Target, a HEPN domain-containing protein: MKEAELLNERSKKFLKEAEDDIKKGFWDLAAFHLEQALQLKLKFLLAKKIGYFSKTHLLSELLREVKKVFPSLSKSLLKEKEKVEELELAYTGARYLPIKYSKEDVKKLLEFVKKAFREVEKHEG
Starting nanobody, numbered straight along the chain: DVQLVESGGGLVQPGGSLRLSCAASGRTFSIRAMGWFRQAPGKEREFVVAILRSGATIDAVSLEGRFTISRDNAKNTVYLQINSLRPEDTAVYYCASSVKAKNFLRGKADPIDYWGQGTLVTVSS

Everything below, structures and outcomes alike, is an in silico prediction of binding, read from how a model scores the interface; nothing has been measured.

## Step 1: positions 57, 58 and 106

Q: The starting design is the current lead, but the model can't settle on how it sits against the target, so no contacts can be assigned to it. What happens with threonine 57 to alanine and isoleucine 58 to leucine in CDR2, plus arginine 106 to glycine in CDR3?

A: The trio underperforms in silico, and the start remains the current lead. The variant has no reliable placement either, so the contacts can't explain the drop or say which swap matters.

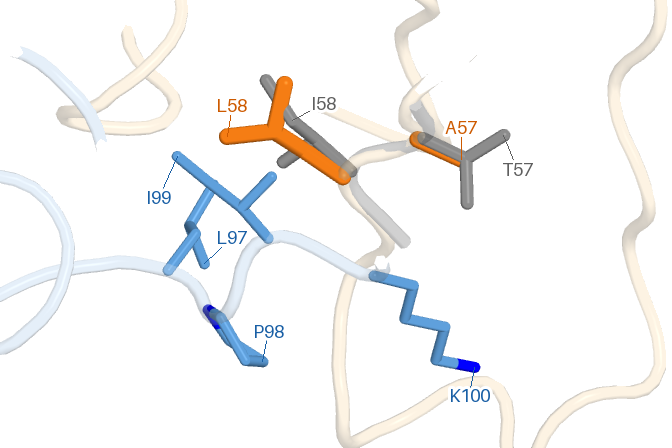
Isoleucine 58 to leucine and threonine 57 to alanine, with the old side chains in gray, the new ones in orange and target residues Leu97, Pro98, Ile99 and Lys100 in blue. In every panel, a dashed line is a polar contact in that particular model; the text counts only contacts that most of the models share.

## Step 2: positions 56, 57 and 58

Q: Still working from the start, how does CDR2 take three larger side chains: alanine 56 to tyrosine, threonine 57 to histidine and isoleucine 58 to phenylalanine? The old residues again have no dependable contacts.

A: Predicted binding is weaker, and the start stays in place. The model still finds no trustworthy arrangement, so any reason would be a guess.

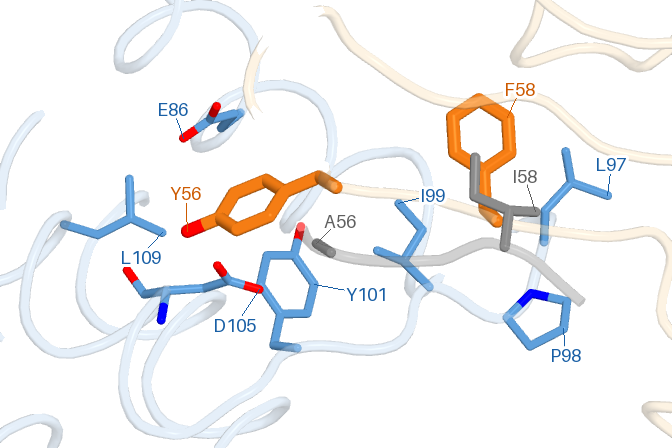
Alanine 56 to tyrosine and isoleucine 58 to phenylalanine, near target residues Leu97, Ile99, Tyr101 and Asp105.

## Step 3: positions 53, 101 and 106

Q: Now CDR2 takes arginine 53 to serine, while CDR3 takes alanine 101 to glutamine and arginine 106 to asparagine. Does trading two charges and a small nonpolar residue for uncharged polar ones change the picture?

A: Yes, by a wide margin: the variant far outperforms the start and becomes the current lead. It also has a clear predicted interface. Ser53 rests against the target's Glu82 and hydrogen-bonds to Glu86. The Gln101 side chain bonds to Glu85 and to the backbone of Glu82, while Asn106 only grazes Leu97. Polar side chains probably suit this acidic patch, though the three swaps can't be credited separately.

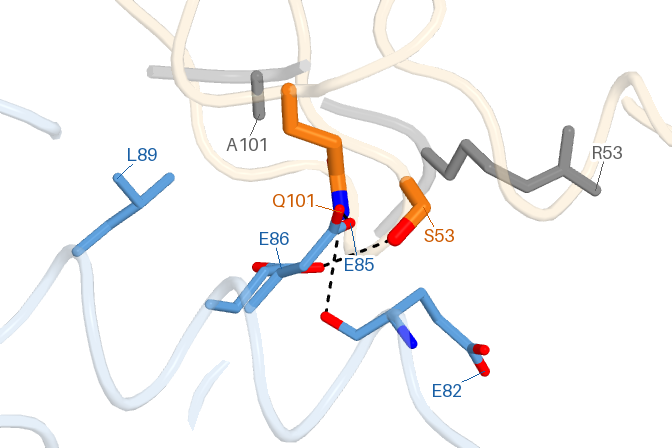
Alanine 101 to glutamine and arginine 53 to serine, beside target residues Glu82, Glu85, Glu86 and Leu89.

## Step 4: positions 58 and 107

Q: In the current lead, Ile58 of CDR2 packs against the target's Leu97 and Ile99, and Gly107 of CDR3 lightly touches Leu97. What do isoleucine 58 to valine and glycine 107 to alanine do?

A: Together they are predicted to be helpful, and the variant takes over as the current lead. Val58 and Ala107 keep their predecessors' contacts. Elsewhere, Gln101 now packs on Glu86 and Lys102 on Leu89, but Ser53 loses its hydrogen bond to Glu86 and Gln101 its bond to the Glu82 backbone. This mixed trade doesn't clearly explain the gain.

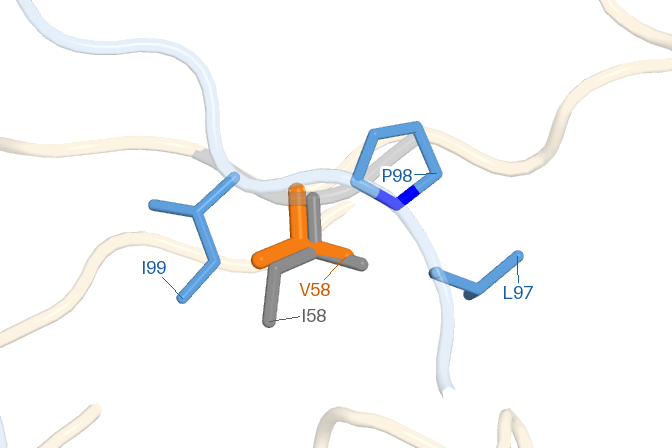
Isoleucine 58 to valine, facing target residues Leu97, Pro98 and Ile99.

## Step 5: positions 54, 55 and 59

Q: Ser54 bonds through its backbone to the target's Glu86 and Lys108, and through its side chain to Glu86. Nearby in CDR2, Gly55 skims Asp105 and Asp59 skims Leu97. Can this stretch take serine 54 to asparagine, glycine 55 to histidine and aspartate 59 to threonine?

A: Predicted binding is far weaker, and the model loses its grip on the binding arrangement. The current lead stands. Added bulk at 54 and 55 may crowd a close contact, but the swaps came together, so the blame can't be divided.

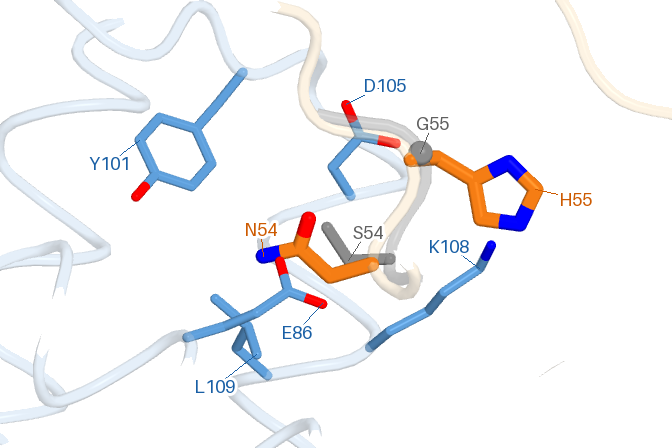
Serine 54 to asparagine and glycine 55 to histidine, laid onto the earlier design's pose near target residues Glu86, Tyr101, Asp105 and Lys108.

## Step 6: positions 100 and 104

Q: Two CDR3 residues sit at the edge of the interface: Lys100 brushes the target's Glu85, and Phe104 brushes Leu97. How much do lysine 100 to asparagine and phenylalanine 104 to valine matter?

A: A great deal, it seems: the pair is predicted to be strongly harmful, and the current lead is kept. Asn100 still brushes Glu85, but Val104 has no lasting contact. Gln101 and Lys102 both lose backbone hydrogen bonds to Glu85, even as Ser53 regains its bond to Glu86 and Gln101 its bond to the Glu82 backbone. Valine is smaller than phenylalanine and lacks its ring, which may unsettle the loop.

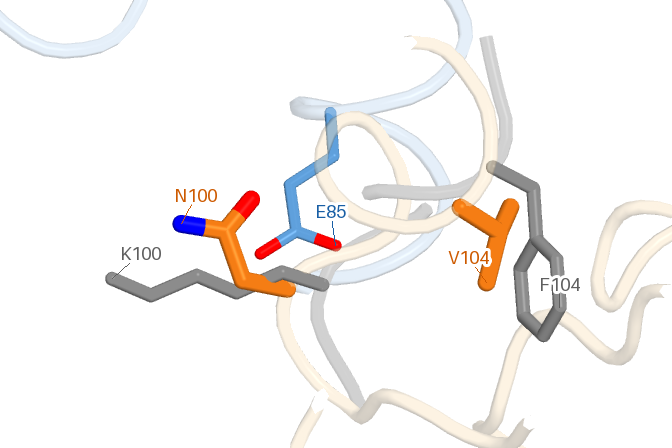
Lysine 100 to asparagine and phenylalanine 104 to valine, near target residue Glu85.

## Step 7: positions 58, 103 and 105

Q: Val58 packs on the target's Leu97 and Ile99, and Asn103 has no lasting contact. Leu105 packs on Leu89, Tyr96 and Ile99, and pairs backbone to backbone with Leu97. What follows from valine 58 to isoleucine, asparagine 103 to serine and leucine 105 to glutamine?

A: The variant outperforms its parent in silico and becomes the current lead. Ile58 keeps the same contacts and Ser103 still has none. Gln105 packs only on Tyr96, but its side chain bonds to the Leu97 backbone. Lys102 gains a salt bridge with Glu88 while giving up a backbone bond to Glu85. That pairing of opposite charges may contribute, though no single swap can claim the gain.

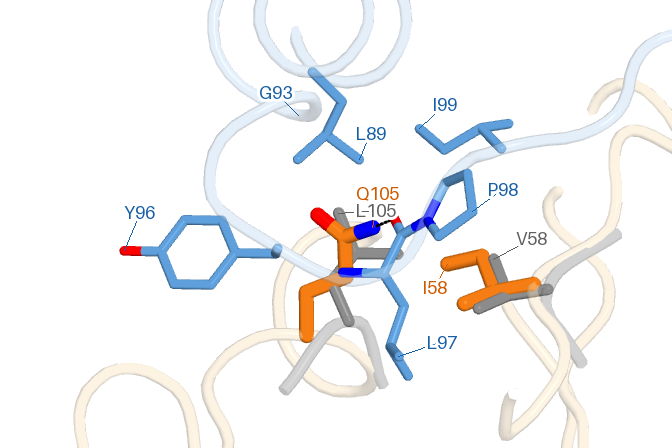
Leucine 105 to glutamine and valine 58 to isoleucine, near target residues Leu89, Tyr96, Leu97 and Ile99.

## Step 8: positions 52, 53 and 54

Q: Leu52 packs on the target's Glu86 and Ile99. Ser53 packs on Glu82 and bonds to Glu86 through its backbone, and Ser54 holds Glu86 and Lys108 as before. What do leucine 52 to isoleucine, serine 53 to aspartate and serine 54 to glycine do here?

A: They underperform badly in silico, with no dependable placement left, so the current lead is unchanged. Asp53 puts a negative charge beside Glu82 and Glu86, and repulsion is a likely contributor. The other two swaps may share the blame.

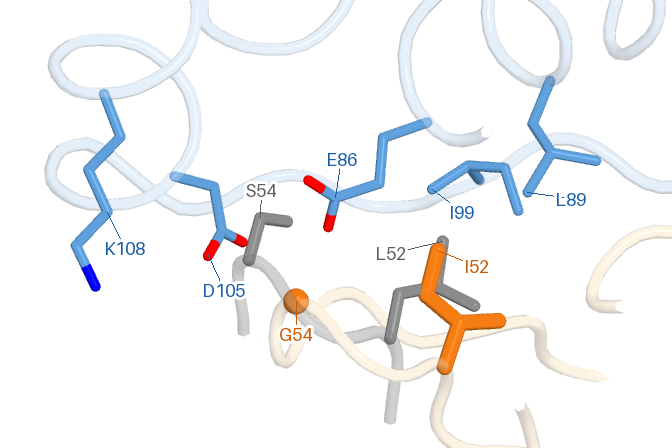
Leucine 52 to isoleucine and serine 54 to glycine, near target residues Glu86, Leu89, Ile99, Asp105 and Lys108.

## Step 9: positions 54, 57 and 58

Q: Alongside Ser54, Thr57 pairs backbone to backbone with the target's Lys100, and Ile58 covers Leu97 and Ile99. Is there room for serine 54 to tyrosine, threonine 57 to arginine and isoleucine 58 to tryptophan?

A: Apparently not: predicted binding is much weaker, the interface can no longer be placed, and the current lead holds. All three new side chains are larger, so crowding is a reasonable inference, though not one that singles out a position.

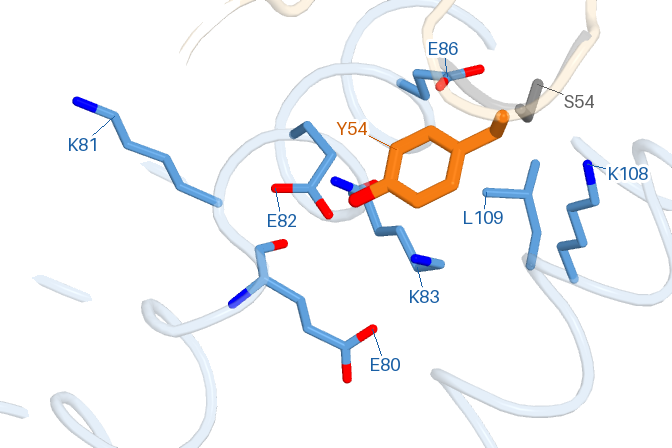
Serine 54 to tyrosine, laid onto the earlier design's pose near target residues Glu82, Glu86 and Lys108.

## Step 10: positions 53, 101 and 102

Q: Here the new residues resemble the old. Ser53 keeps its contacts with the target's Glu82 and Glu86; Gln101 packs on Glu82, Glu85 and Glu86 and bonds to Glu85 through its backbone; Lys102 packs on Glu88 and Leu89 and forms the salt bridge with Glu88. Do serine 53 to asparagine, glutamine 101 to asparagine and lysine 102 to arginine preserve all this?

A: No, the set is predicted to be severely harmful, and its contacts can't be resolved. The current lead remains. Arginine keeps lysine's positive charge, so charge loss isn't the issue; asparagine's shorter reach at 101 may be, but nothing isolates it.

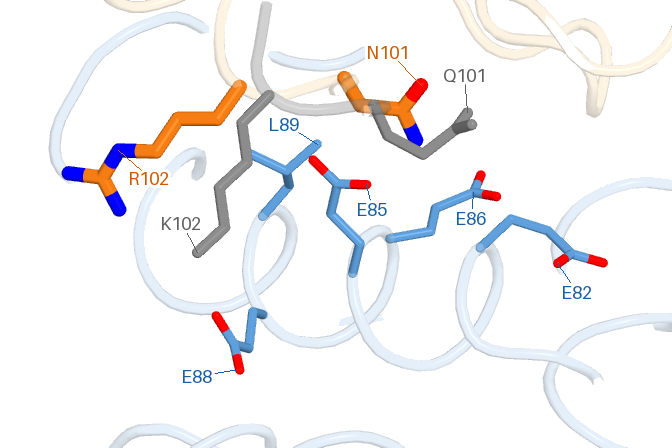
Glutamine 101 to asparagine and lysine 102 to arginine, near target residues Glu82, Glu85, Glu86, Glu88 and Leu89.

## Step 11: positions 100 and 107

Q: Lys100 brushes the target's Glu85, and Ala107 now has no lasting contact. What do lysine 100 to asparagine and alanine 107 to glycine change?

A: Predicted binding is stronger, and this variant becomes the current lead. Asn100 touches Glu85 as lightly as lysine did, and Gly107 grazes Leu97. Leu52 shifts its packing from Ile99 to Leu89; Gln105 also packs on Leu89 and trades its side-chain bond to Leu97 for a backbone pairing. These changes don't plainly account for the gain. Asn100 also appeared in step 6's losing pair, which casts more suspicion on the loss of Phe104 there.

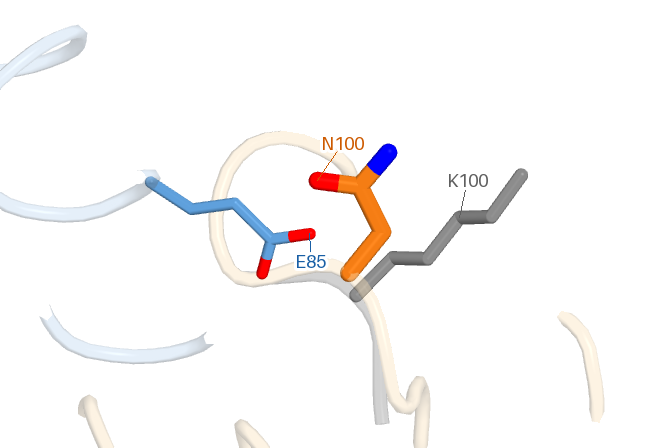
Lysine 100 to asparagine, near target residue Glu85.

## Step 12: positions 53 and 101

Q: Serine 53 to arginine and glutamine 101 to alanine bring back the starting residues at two positions that meet the target's glutamates. Ser53 touches Glu82 and Glu86; Gln101 touches Glu82, Glu85 and Glu86. Does the rest of the current lead compensate?

A: It doesn't. The pair far underperforms in silico, the modelled interface dissolves, and the current lead stays. Alanine lacks glutamine's length and polar group, a plausible part of the loss, but Arg53 came with it.

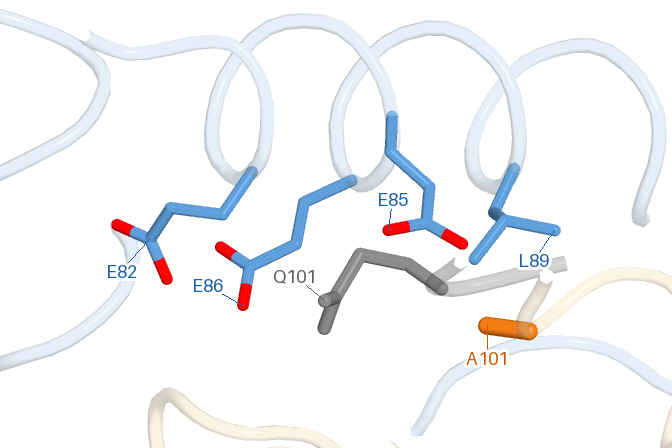
Glutamine 101 to alanine, near target residues Glu82, Glu85, Glu86 and Leu89.

## Step 13: positions 53, 54 and 57

Q: With Gln101 left alone, what do serine 53 to arginine, serine 54 to asparagine and threonine 57 to alanine do? Ser53 and Ser54 both hold the target's Glu86, Ser54 also packs on Asp105, and Thr57 pairs with Lys100 through its backbone.

A: Predicted binding is far weaker, again without a credible arrangement, and the current lead is retained. Arginine and asparagine are both bulkier than serine, so a tight fit at 53 and 54 may be the problem; the role of Ala57 is unclear.

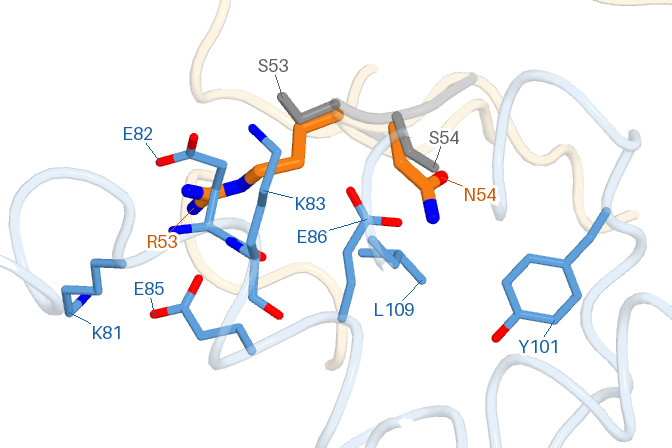
Serine 53 to arginine and serine 54 to asparagine, laid onto the earlier design's pose near target residues Glu82, Glu85, Glu86 and Tyr101.

## Step 14: positions 56 and 101

Q: Ala56 packs on the target's Tyr101 and Asp105 and bonds to Asp105 through its backbone, while the binder's own Gln101 lies among the glutamates. How do alanine 56 to serine and glutamine 101 to histidine fare?

A: The pair is predicted to be very harmful, the interface is lost from the model, and the current lead survives. Histidine's rigid ring may be a poor stand-in for glutamine's flexible chain, but Ser56 can't be cleared.

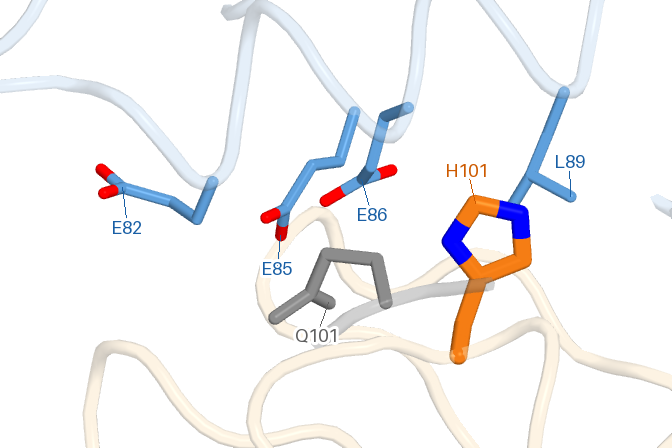
Glutamine 101 to histidine, laid onto the earlier design's pose near target residues Glu82, Glu85, Glu86 and Leu89.

## Step 15: positions 53, 100 and 101

Q: This set repeats step 12's serine 53 to arginine and glutamine 101 to alanine, and adds asparagine 100 to lysine. Ser53 and Gln101 have their usual glutamate contacts, and Asn100 brushes the target's Glu85. Does the extra positive charge help?

A: Not enough: the variant far underperforms the current lead, which stays. This time the contacts can be read. Arg53 forms a salt bridge with Glu82, as does the binder's Arg32, which also lies near the like-charged Lys81. Yet Lys100 has no lasting contact, Ala101 only skims Glu85 and Leu89, and Ser54 loses its backbone bond to Glu86. Attraction to Glu82 probably doesn't repay those losses.

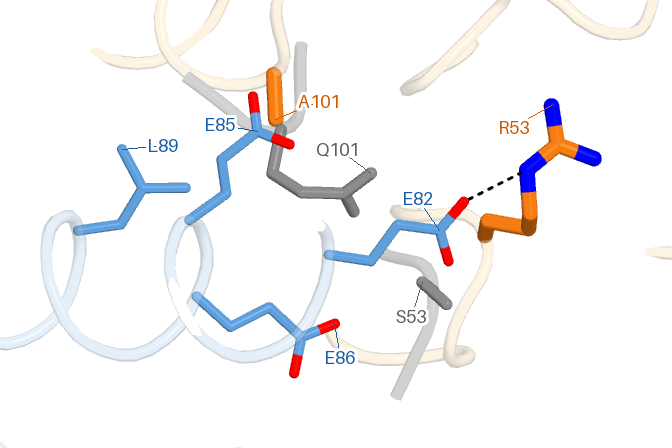
Glutamine 101 to alanine and serine 53 to arginine, near target residues Glu82, Glu85, Glu86 and Leu89.

## The overall best

The best design is the lead from step 11, with far stronger predicted binding than the start. It differs by Ser53, Asn100, Gln101, Ser103, Gln105 and Asn106.

Final nanobody: DVQLVESGGGLVQPGGSLRLSCAASGRTFSIRAMGWFRQAPGKEREFVVAILSSGATIDAVSLEGRFTISRDNAKNTVYLQINSLRPEDTAVYYCASSVNQKSFQNGKADPIDYWGQGTLVTVSS

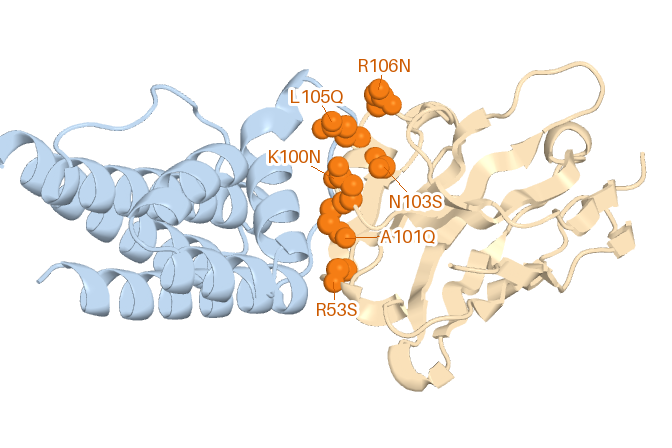
The whole final complex, with the target in pale blue, the binder in pale orange and the side chains that differ from the start as orange spheres.

## What this target wants from a binder

The predictions favor a CDR2 that lies close and a CDR3 that offers polar and positive groups to an acidic helix. At 53 and 54, small serines suit Glu82 and Glu86; every replacement tried in the lead failed, though always in company. At 58, isoleucine and valine both cover Leu97 and Ile99, while the one larger swap tested there in a lead with a clear interface, tryptophan, sat in a losing set.

In CDR3, glutamine is the best choice seen at 101: asparagine, alanine and histidine all appear in heavy losses, never alone. Lys102 fits Glu88 by charge, and Gln105 serves well beside Tyr96 and Leu97. Phe104 looks worth keeping. Position 107 accepts glycine or alanine, and 100 has no settled preference.

What to avoid, on these predictions, is bulk along 53 to 55 and negative charge facing the glutamates. Nor is a new salt bridge enough by itself: Arg53 makes one with Glu82, in a variant that still falls far behind.